# Designing an antibody Fv against a Geothermobacter antitoxin-domain protein

The target is the antitoxin Xre/MbcA/ParS-like toxin-binding domain-containing protein of Geothermobacter hydrogeniphilus.

Target sequence: MPDCHSALPDIDLHDVESRCRLAKMIMRLFDHWRLPVRDQAVLLGLSPKSGTTIARYRAGRPFADRQDLLGRAGHLLGIHQALRSIFPHNIELAYRWVSQPNKQFGNTAPIEIMKQGYEGLLRIRRHLELEAP

Starting Fv, numbered sequentially along each chain: VH: EVQLVESGGGLVQPGGSLRLSCAASGFTLTFYFMHWVRQAPGKGLEWVASINDDGGDISYADSVKGRFTISADTSKNTAYLQMNSLRAEDTAVYYCARPLSVLMVRGLAYWGQGTLVTVSS VL: DIQMTQSPSSLSASVGDRVTITCRASQSIGNYLAWYQQKPGKAPKLLIYSASKLQSGVPSRFSGSRSGTDFTLTISSLQPEDFATYYCQQGQDFDDFLFTFGQGTKVEIK

The predicted pose of the binder on its target:
Amino acid sequence: MPDCHSALPDIDLHDVESRCRLAKMIMRLFDHWRLPVRDQAVLLGLSPKSGTTIARYRAGRPFADRQDLLGRAGHLLGIHQALRSIFPHNIELAYRWVSQPNKQFGNTAPIEIMKQGYEGLLRIRRHLELEAP
Amino acid sequence: EVQLVESGGGLVQPGGSLRLSCAASGFTLTFYFMHWVRQAPGKGLEWVASINDDGGDISYADSVKGRFTISADTSKNTAYLQMNSLRAEDTAVYYCARPLSVLMVRGLAYWGQGTLVTVSS
Amino acid sequence: DIQMTQSPSSLSASVGDRVTITCRASQSIGNYLAWYQQKPGKAPKLLIYSASKLQSGVPSRFSGSRSGTDFTLTISSLQPEDFATYYCQQGQDFDDFLFTFGQGTKVEIK
């Protein structure tokens, strides 16, 4: 809760321009994570076949003003912020972390847990926040 | 509490160079834009340069393009302004500033105390 | 580049007066305008962002409004602590980092 507040709570997400910028930030994060479009869609709570919707966000469409979507976006930003606290000197390691098989998750890449739903995003975020100094 | 502390100002001769630092505390630079804004003695505010955390979005005022370089080092939680080929008109207090939130580029809610740069023979 | 024309350059007012300061943008900037207050020897303080949104901790006597490319900062009843210089600042859109400050308006005691 406090970390979600620190990422998004100063922002009026009823505001269309803020949702456009949030979408751009998330799309850029997905590029750094090198995610296929189907994973991008699933992380946002969309069908893995929602490539057209993903393309529209990349083209500047605002995220819809929906609590689930905006909450997922906040957790995605929070995950990266926590990774940067854990890996302050190696941004490439922070970007690769979500896709690397990880013994703490049974040799499963954390992205596969994040894709299970909203609860999976929260689980990974909480794990990282406990690891962060 | 969010704090920004500028350093590296001083007296320098025309044509000289100076590097300013903006040390951030109370937050990490991740996802934030950082800005340099200057104010010549008795004059108004002039935006100088902006950078996001990964250096993918950098902008400069026309008056400093080619002479100044903004950078950010998230591992040190510090932004920098490298100033080369300094001129008398670059004399100013230099502020670093941060927007209210990670989603804002404008609306500079947090400012440092400023560091004075004097360019004089 | 977007030019910001701020007026007046200075004004004299008494405590209790209604004060209005304007900025005109040379082209449309939507609601991407902020207002700052600066006192001598201090860093600027954000008052208003997104044209009309009041920053936390700023007294409600301050308000911002927009009509087309004309932006207004209003102080409904001037207080002694409001004697300062005020600046507007624009940003064009999400992808542009063109920052332009107005030249400032000094509000002085009459």

All structures and binding effects here are computed predictions, not measurements.

1. If H:phenylalanine 31 to proline and H:aspartate 57 to glutamate are introduced, predicted binding is greatly impaired. (H: and L: mark the binder's heavy and light chains; unprefixed residues are the target's.) In the starting design, our incumbent, H:Phe31 of CDR-H1 lies against Met25, Leu77, His80 and Gln81, while H:Asp57 of CDR-H2 forms a salt bridge with Arg28. The variant cannot be placed reliably. Losing the aromatic ring is a plausible cause, although either mutation could be responsible.

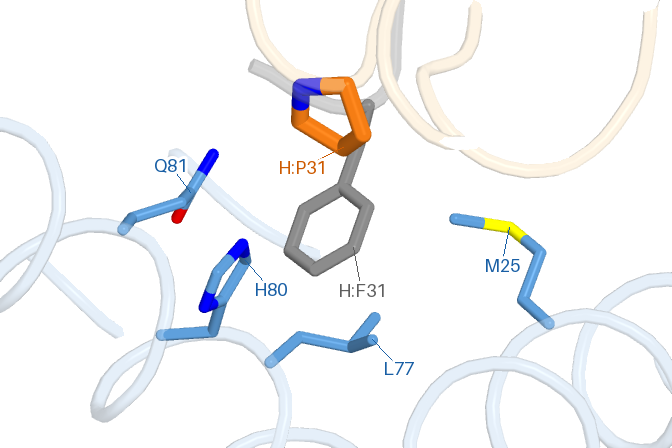
H:phenylalanine 31 to proline, overlaid on the earlier pose near Met25, Leu77, His80 and Gln81, with the old side chain gray, the new one orange and target residues blue. The close-ups each come from a single predicted structure, whose polar contacts are dashed; some don't hold up in repeat predictions, and the text doesn't count them.

2. With H:valine 105 to alanine and L:lysine 53 to arginine, the modelled complex seems about as tightly bound, so the incumbent stays. In CDR-H3, alanine gives up a faint contact with Arg21. In CDR-L2, arginine turns a glancing contact with Asp12 into a salt bridge. Exposed charge pairs compete with water, which may explain why this one brings no net gain.

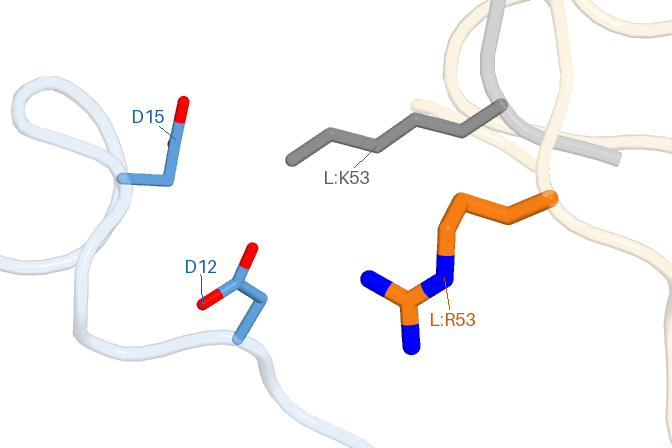
L:lysine 53 to arginine, with Asp12 and Asp15.

3. Set H:phenylalanine 31 to asparagine and H:serine 101 to isoleucine against the incumbent, and the predicted binding advantage goes heavily to the incumbent. The contacts at stake are H:Phe31's patch around Met25 and Leu77, and that of CDR-H3's H:Ser101 with Ile11. Again no dependable pose emerges. Both unplaceable variants lack H:Phe31, suggesting that this patch needs a large nonpolar partner, but neither isolates it.

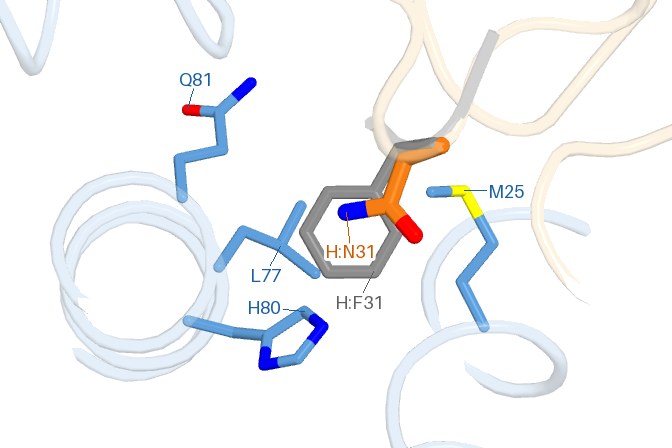
H:phenylalanine 31 to asparagine, overlaid on the earlier pose near Met25, Leu77, His80 and Gln81.

4. If H:glycine 55 to leucine is introduced, predicted binding improves greatly, and the variant becomes the incumbent. The CDR-H2 glycine has no lasting contact, whereas leucine rests against Met25 and makes a backbone hydrogen bond with His32. The pose also shifts: H:Asp53 gains a salt bridge with Arg84 and H:Asp54 hydrogen-bonds to His80, while H:Phe33 and H:Val102 lose contacts with Arg21. The benefit probably combines burial of nonpolar surface with this reseating of the loop.

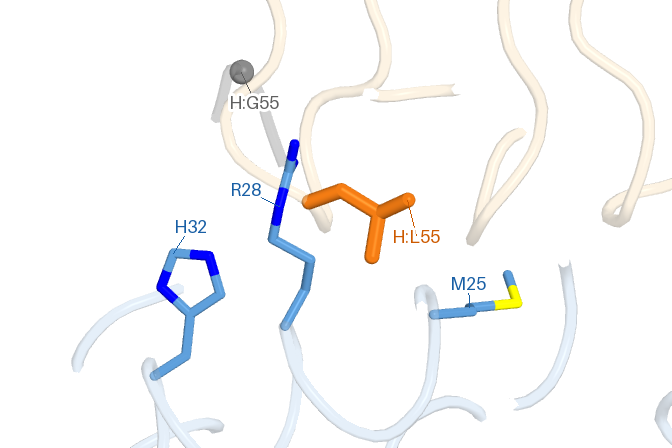
H:glycine 55 to leucine, with the old binder overlaid on the new pose beside Met25, Arg28 and His32.

5. With H:leucine 55 to isoleucine and L:aspartate 95 to glycine, the modelled complex seems much more loosely bound. Isoleucine touches Met25 and Arg28, and its backbone hydrogen bond goes to Arg28 in place of His32. In CDR-L3, glycine drops a marginal contact with Lys24, and neighbouring L:Phe94 loses Arg21 and Met25. Isoleucine's branching near the backbone or glycine's flexibility could each unsettle a loop.

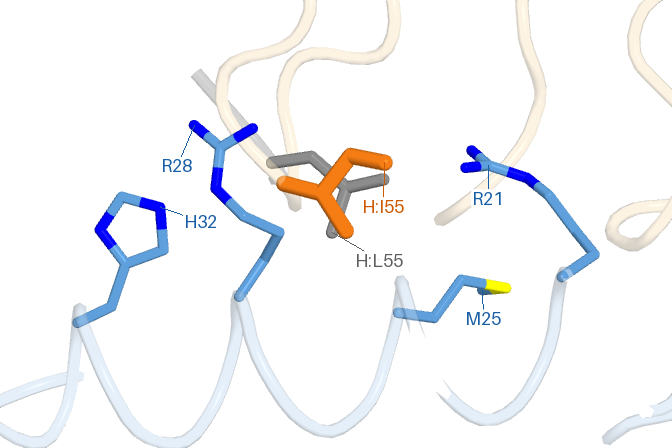
H:leucine 55 to isoleucine, with Arg21, Met25, Arg28 and His32.

6. Comparing H:threonine 30 to methionine and L:phenylalanine 94 to leucine with the incumbent, predicted binding strongly favors the incumbent. The CDR-H1 methionine keeps Gln81 but loses Arg84. Leucine keeps Lys24 and Met25 and adds a backbone hydrogen bond with Arg28, but loses Arg21. Elsewhere, H:Asp54's side chain lets go of His80, and framework H:Thr74 loses its hydrogen bond to Arg84. Disruption around His80 and Arg84 may therefore matter as much as the missing ring.

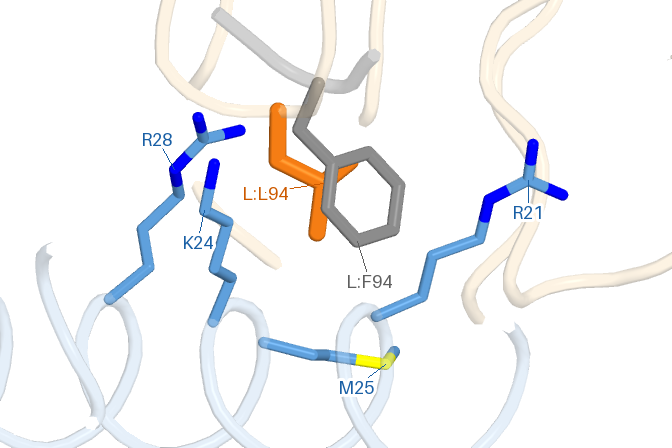
L:phenylalanine 94 to leucine, with Arg21, Lys24, Met25 and Arg28.

7. If H:methionine 104 to isoleucine and H:valine 105 to isoleucine are introduced, the predicted verdict is improvement, and both are carried forward. In CDR-H3, H:Ile104 merely grazes Ser18, as methionine did Arg21, but H:Ile105 gains a steady contact with Arg21. H:Phe33 returns to that arginine, and H:Arg106 no longer sits close to its like charge. Covering Arg21's hydrocarbon stem and easing repulsion seem to outweigh the Met25 contacts lost by H:Val102 and L:Phe94. The credit belongs to the pair.

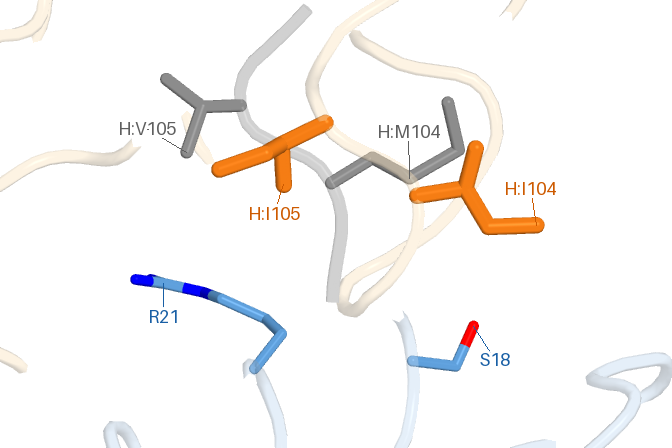
H:methionine 104 to isoleucine and H:valine 105 to isoleucine, with Ser18 and Arg21.

8. With H:aspartate 53 to phenylalanine, the modelled complex seems far more loosely bound. This CDR-H2 position trades its salt bridge with Arg84 for a nonpolar contact with Ile91. As the mutation comes alone, we can infer that touching Ile91 is a poor substitute for pairing with the arginine's charge.

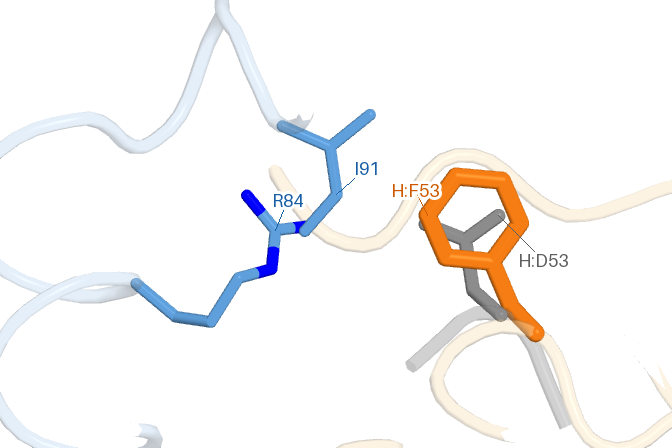
H:aspartate 53 to phenylalanine, with Arg84 and Ile91.

9. Weigh H:aspartate 54 to glutamate and H:leucine 55 to tyrosine against the incumbent, and the incumbent has a large predicted binding advantage. H:Asp54 normally hydrogen-bonds to His80, pairs with Arg84 and makes a backbone hydrogen bond with Tyr95, while H:Leu55 sits against Met25 and Arg28. The variant's position is too uncertain to assign contacts. Enlarging adjacent residues may overcrowd CDR-H2, even with the charge preserved.

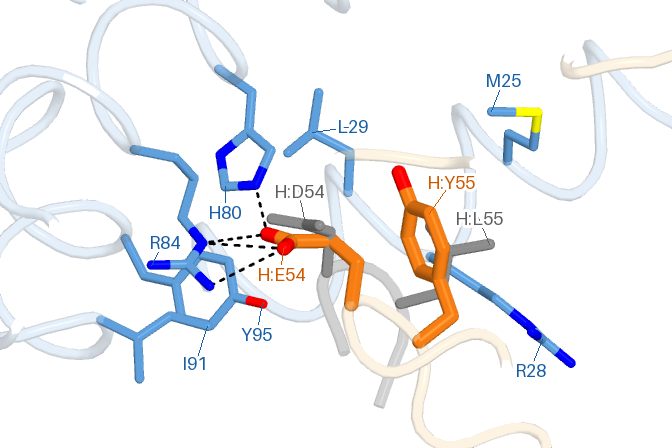
H:aspartate 54 to glutamate and H:leucine 55 to tyrosine, with target residues including Met25, Arg28, His80, Arg84 and Tyr95.

10. If H:aspartate 54 to glutamine is introduced, the predicted verdict is severe impairment. Glutamine touches Arg84 without a salt bridge, holds His80 only through a backbone hydrogen bond, and loses Tyr95. H:Thr74 also leaves Arg84, and new contacts with Leu8 from H:Phe31 and H:Val102 do not compensate. The site appears to need aspartate's charge, its short reach, or both.

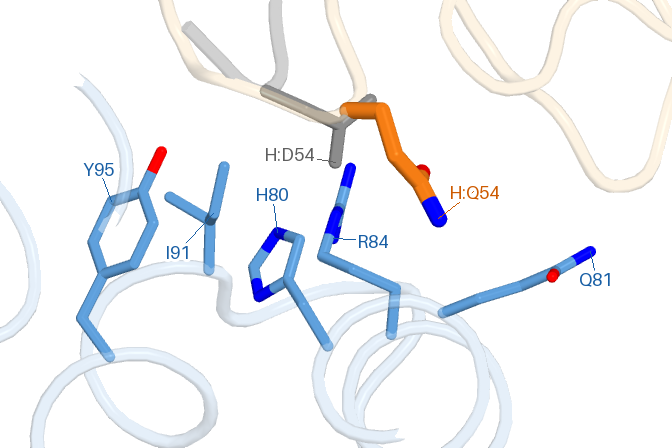
H:aspartate 54 to glutamine, with His80, Gln81, Arg84, Ile91 and Tyr95.

11. With H:leucine 103 to asparagine and L:aspartate 93 to tyrosine, the modelled complex seems much less tightly bound. The CDR-H3 leucine nestles among Leu8, Ile11, Ser18, Arg21 and Leu22. Asparagine hydrogen-bonds to the backbone of Asp12 and Ser18 but loses both target leucines. In CDR-L3, tyrosine forfeits a salt bridge with Lys24 and finds no steady partner. Either loss could be costly, and hydrogen bonds often fail to repay burying a polar group in greasy surroundings.

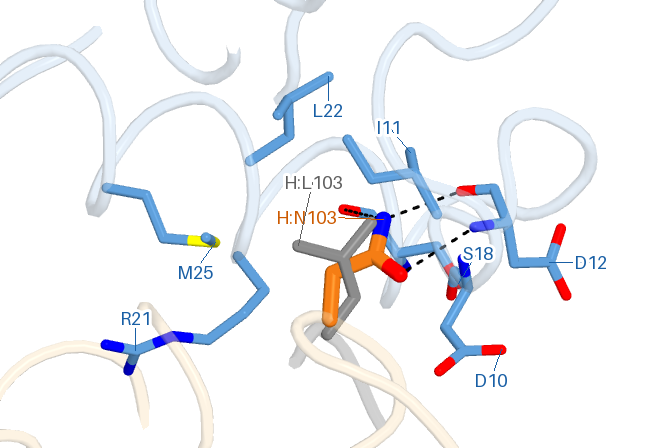
H:leucine 103 to asparagine, with target residues including Ile11, Asp12, Ser18, Arg21 and Leu22.

12. For H:threonine 30 to valine and H:serine 101 to asparagine versus the incumbent, the predicted binding advantage goes to the variant, which takes over. Valine keeps threonine's shape without the hydroxyl and touches Arg84 as well as Gln81, where the incumbent's threonine reaches only Gln81. Asparagine contacts Ile11 just as serine does. A snugger fit at H:Val30 is possible, but such small contact changes do not clearly explain the gain.

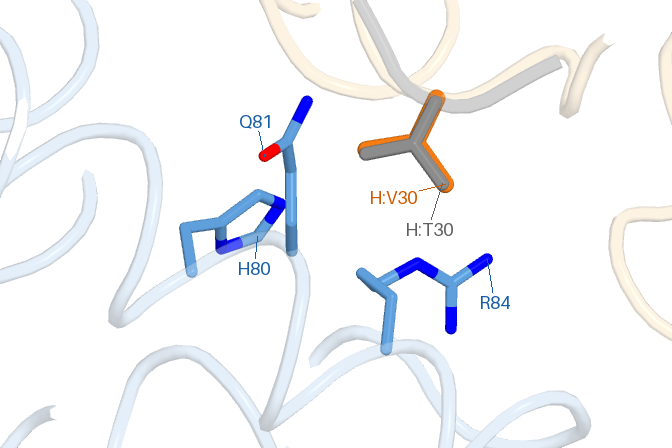
H:threonine 30 to valine, with His80, Gln81 and Arg84.

13. If H:leucine 55 to phenylalanine and H:leucine 103 to isoleucine are introduced, predicted binding is impaired. Phenylalanine spreads across Met25, Arg28 and His32 but loses the backbone hydrogen bond with His32. Isoleucine keeps leucine's partners and adds a backbone hydrogen bond with Arg21. Meanwhile H:Ile105 leaves Arg21, H:Asp54 sits less closely against His80, and framework H:Ser75 loses its hydrogen bond to His89. Local gains apparently come at the expense of the wider fit.

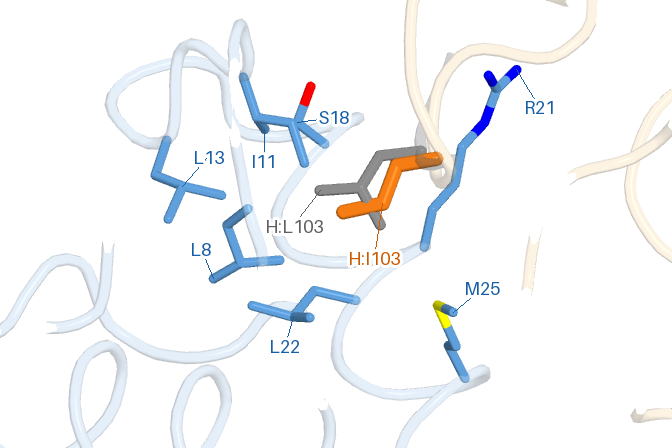
H:leucine 103 to isoleucine, with target residues including Ile11, Ser18, Arg21 and Leu22.

14. With H:leucine 55 to proline, the modelled complex seems far more loosely bound. Proline still touches Met25 and keeps the backbone hydrogen bond with His32, though not the one with Arg28. Nearby, H:Asp53 loses its salt bridge with Arg84 and H:Val30 loses Gln81. Proline's rigid ring probably reshapes CDR-H2, suggesting that this position must position its neighbours as well as cover Met25.

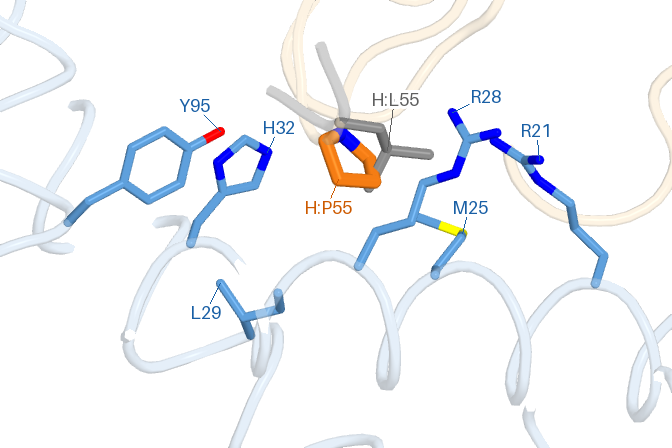
H:leucine 55 to proline, with target residues including Met25, Arg28, His32 and Tyr95.

15. Set H:aspartate 54 to phenylalanine against the incumbent, and predicted binding favors the incumbent by a wide margin. The ring lies against Leu77, His80 and Gln81, but the salt bridge with Arg84 disappears. H:Val30 loses Gln81 and Arg84, and H:Phe31 loses Met25. The ring seems to intrude on surface that CDR-H1 already serves, while removing a useful charge.

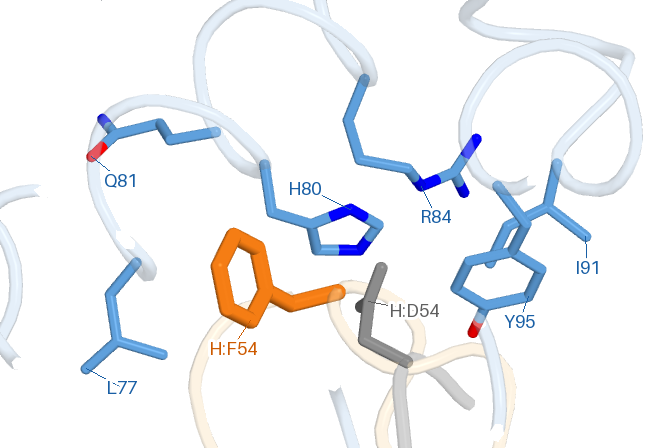
H:aspartate 54 to phenylalanine, with Leu77, His80, Gln81, Arg84, Ile91 and Tyr95.

The best design overall is variant 12, carrying H:Val30, H:Leu55, H:Asn101, H:Ile104 and H:Ile105 with an unchanged light chain. Its interface is confidently modelled, and it is predicted to bind far better than the start.

Final sequence: VH: EVQLVESGGGLVQPGGSLRLSCAASGFTLVFYFMHWVRQAPGKGLEWVASINDDLGDISYADSVKGRFTISADTSKNTAYLQMNSLRAEDTAVYYCARPLNVLIIRGLAYWGQGTLVTVSS VL: DIQMTQSPSSLSASVGDRVTITCRASQSIGNYLAWYQQKPGKAPKLLIYSASKLQSGVPSRFSGSRSGTDFTLTISSLQPEDFATYYCQQGQDFDDFLFTFGQGTKVEIK

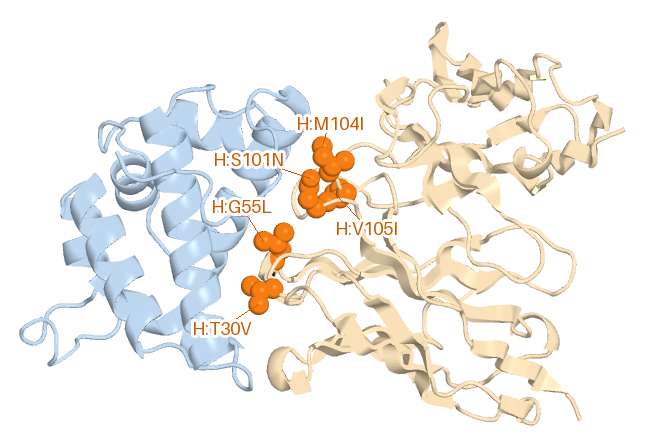
The final complex, with the target pale blue, the binder pale orange and side chains that differ from the start as orange spheres.

The predictions most clearly favor a CDR-H2 that combines short acidic side chains with a well-fitted nonpolar one. H:Asp53 and H:Asp54 pair with Arg84, H:Asp54 also engages His80, and H:Leu55 covers Met25 while holding backbone hydrogen bonds with Arg28 and His32. In the final model, H:Asp57 pairs with Arg28, and framework H:Thr74 and H:Ser75 hydrogen-bond to Arg84 and His89.

With less certainty, since these positions change only in pairs, the predictions favor compact H:Val30 beside Gln81 and Arg84, aromatic H:Phe31 over Met25 and Leu77, and nonpolar H:Leu103 against Ile11 and Leu22. Arg21 appears best served by nonpolar neighbours such as H:Ile105 and L:Phe94, with positive charge kept away.

They disfavor neutral or bulky replacements for H:Asp53 and H:Asp54, and proline at H:55, where isoleucine and aromatic residues also appear only in poorer variants. An added contact seems worth little when it dislodges the network around His80 and Arg84.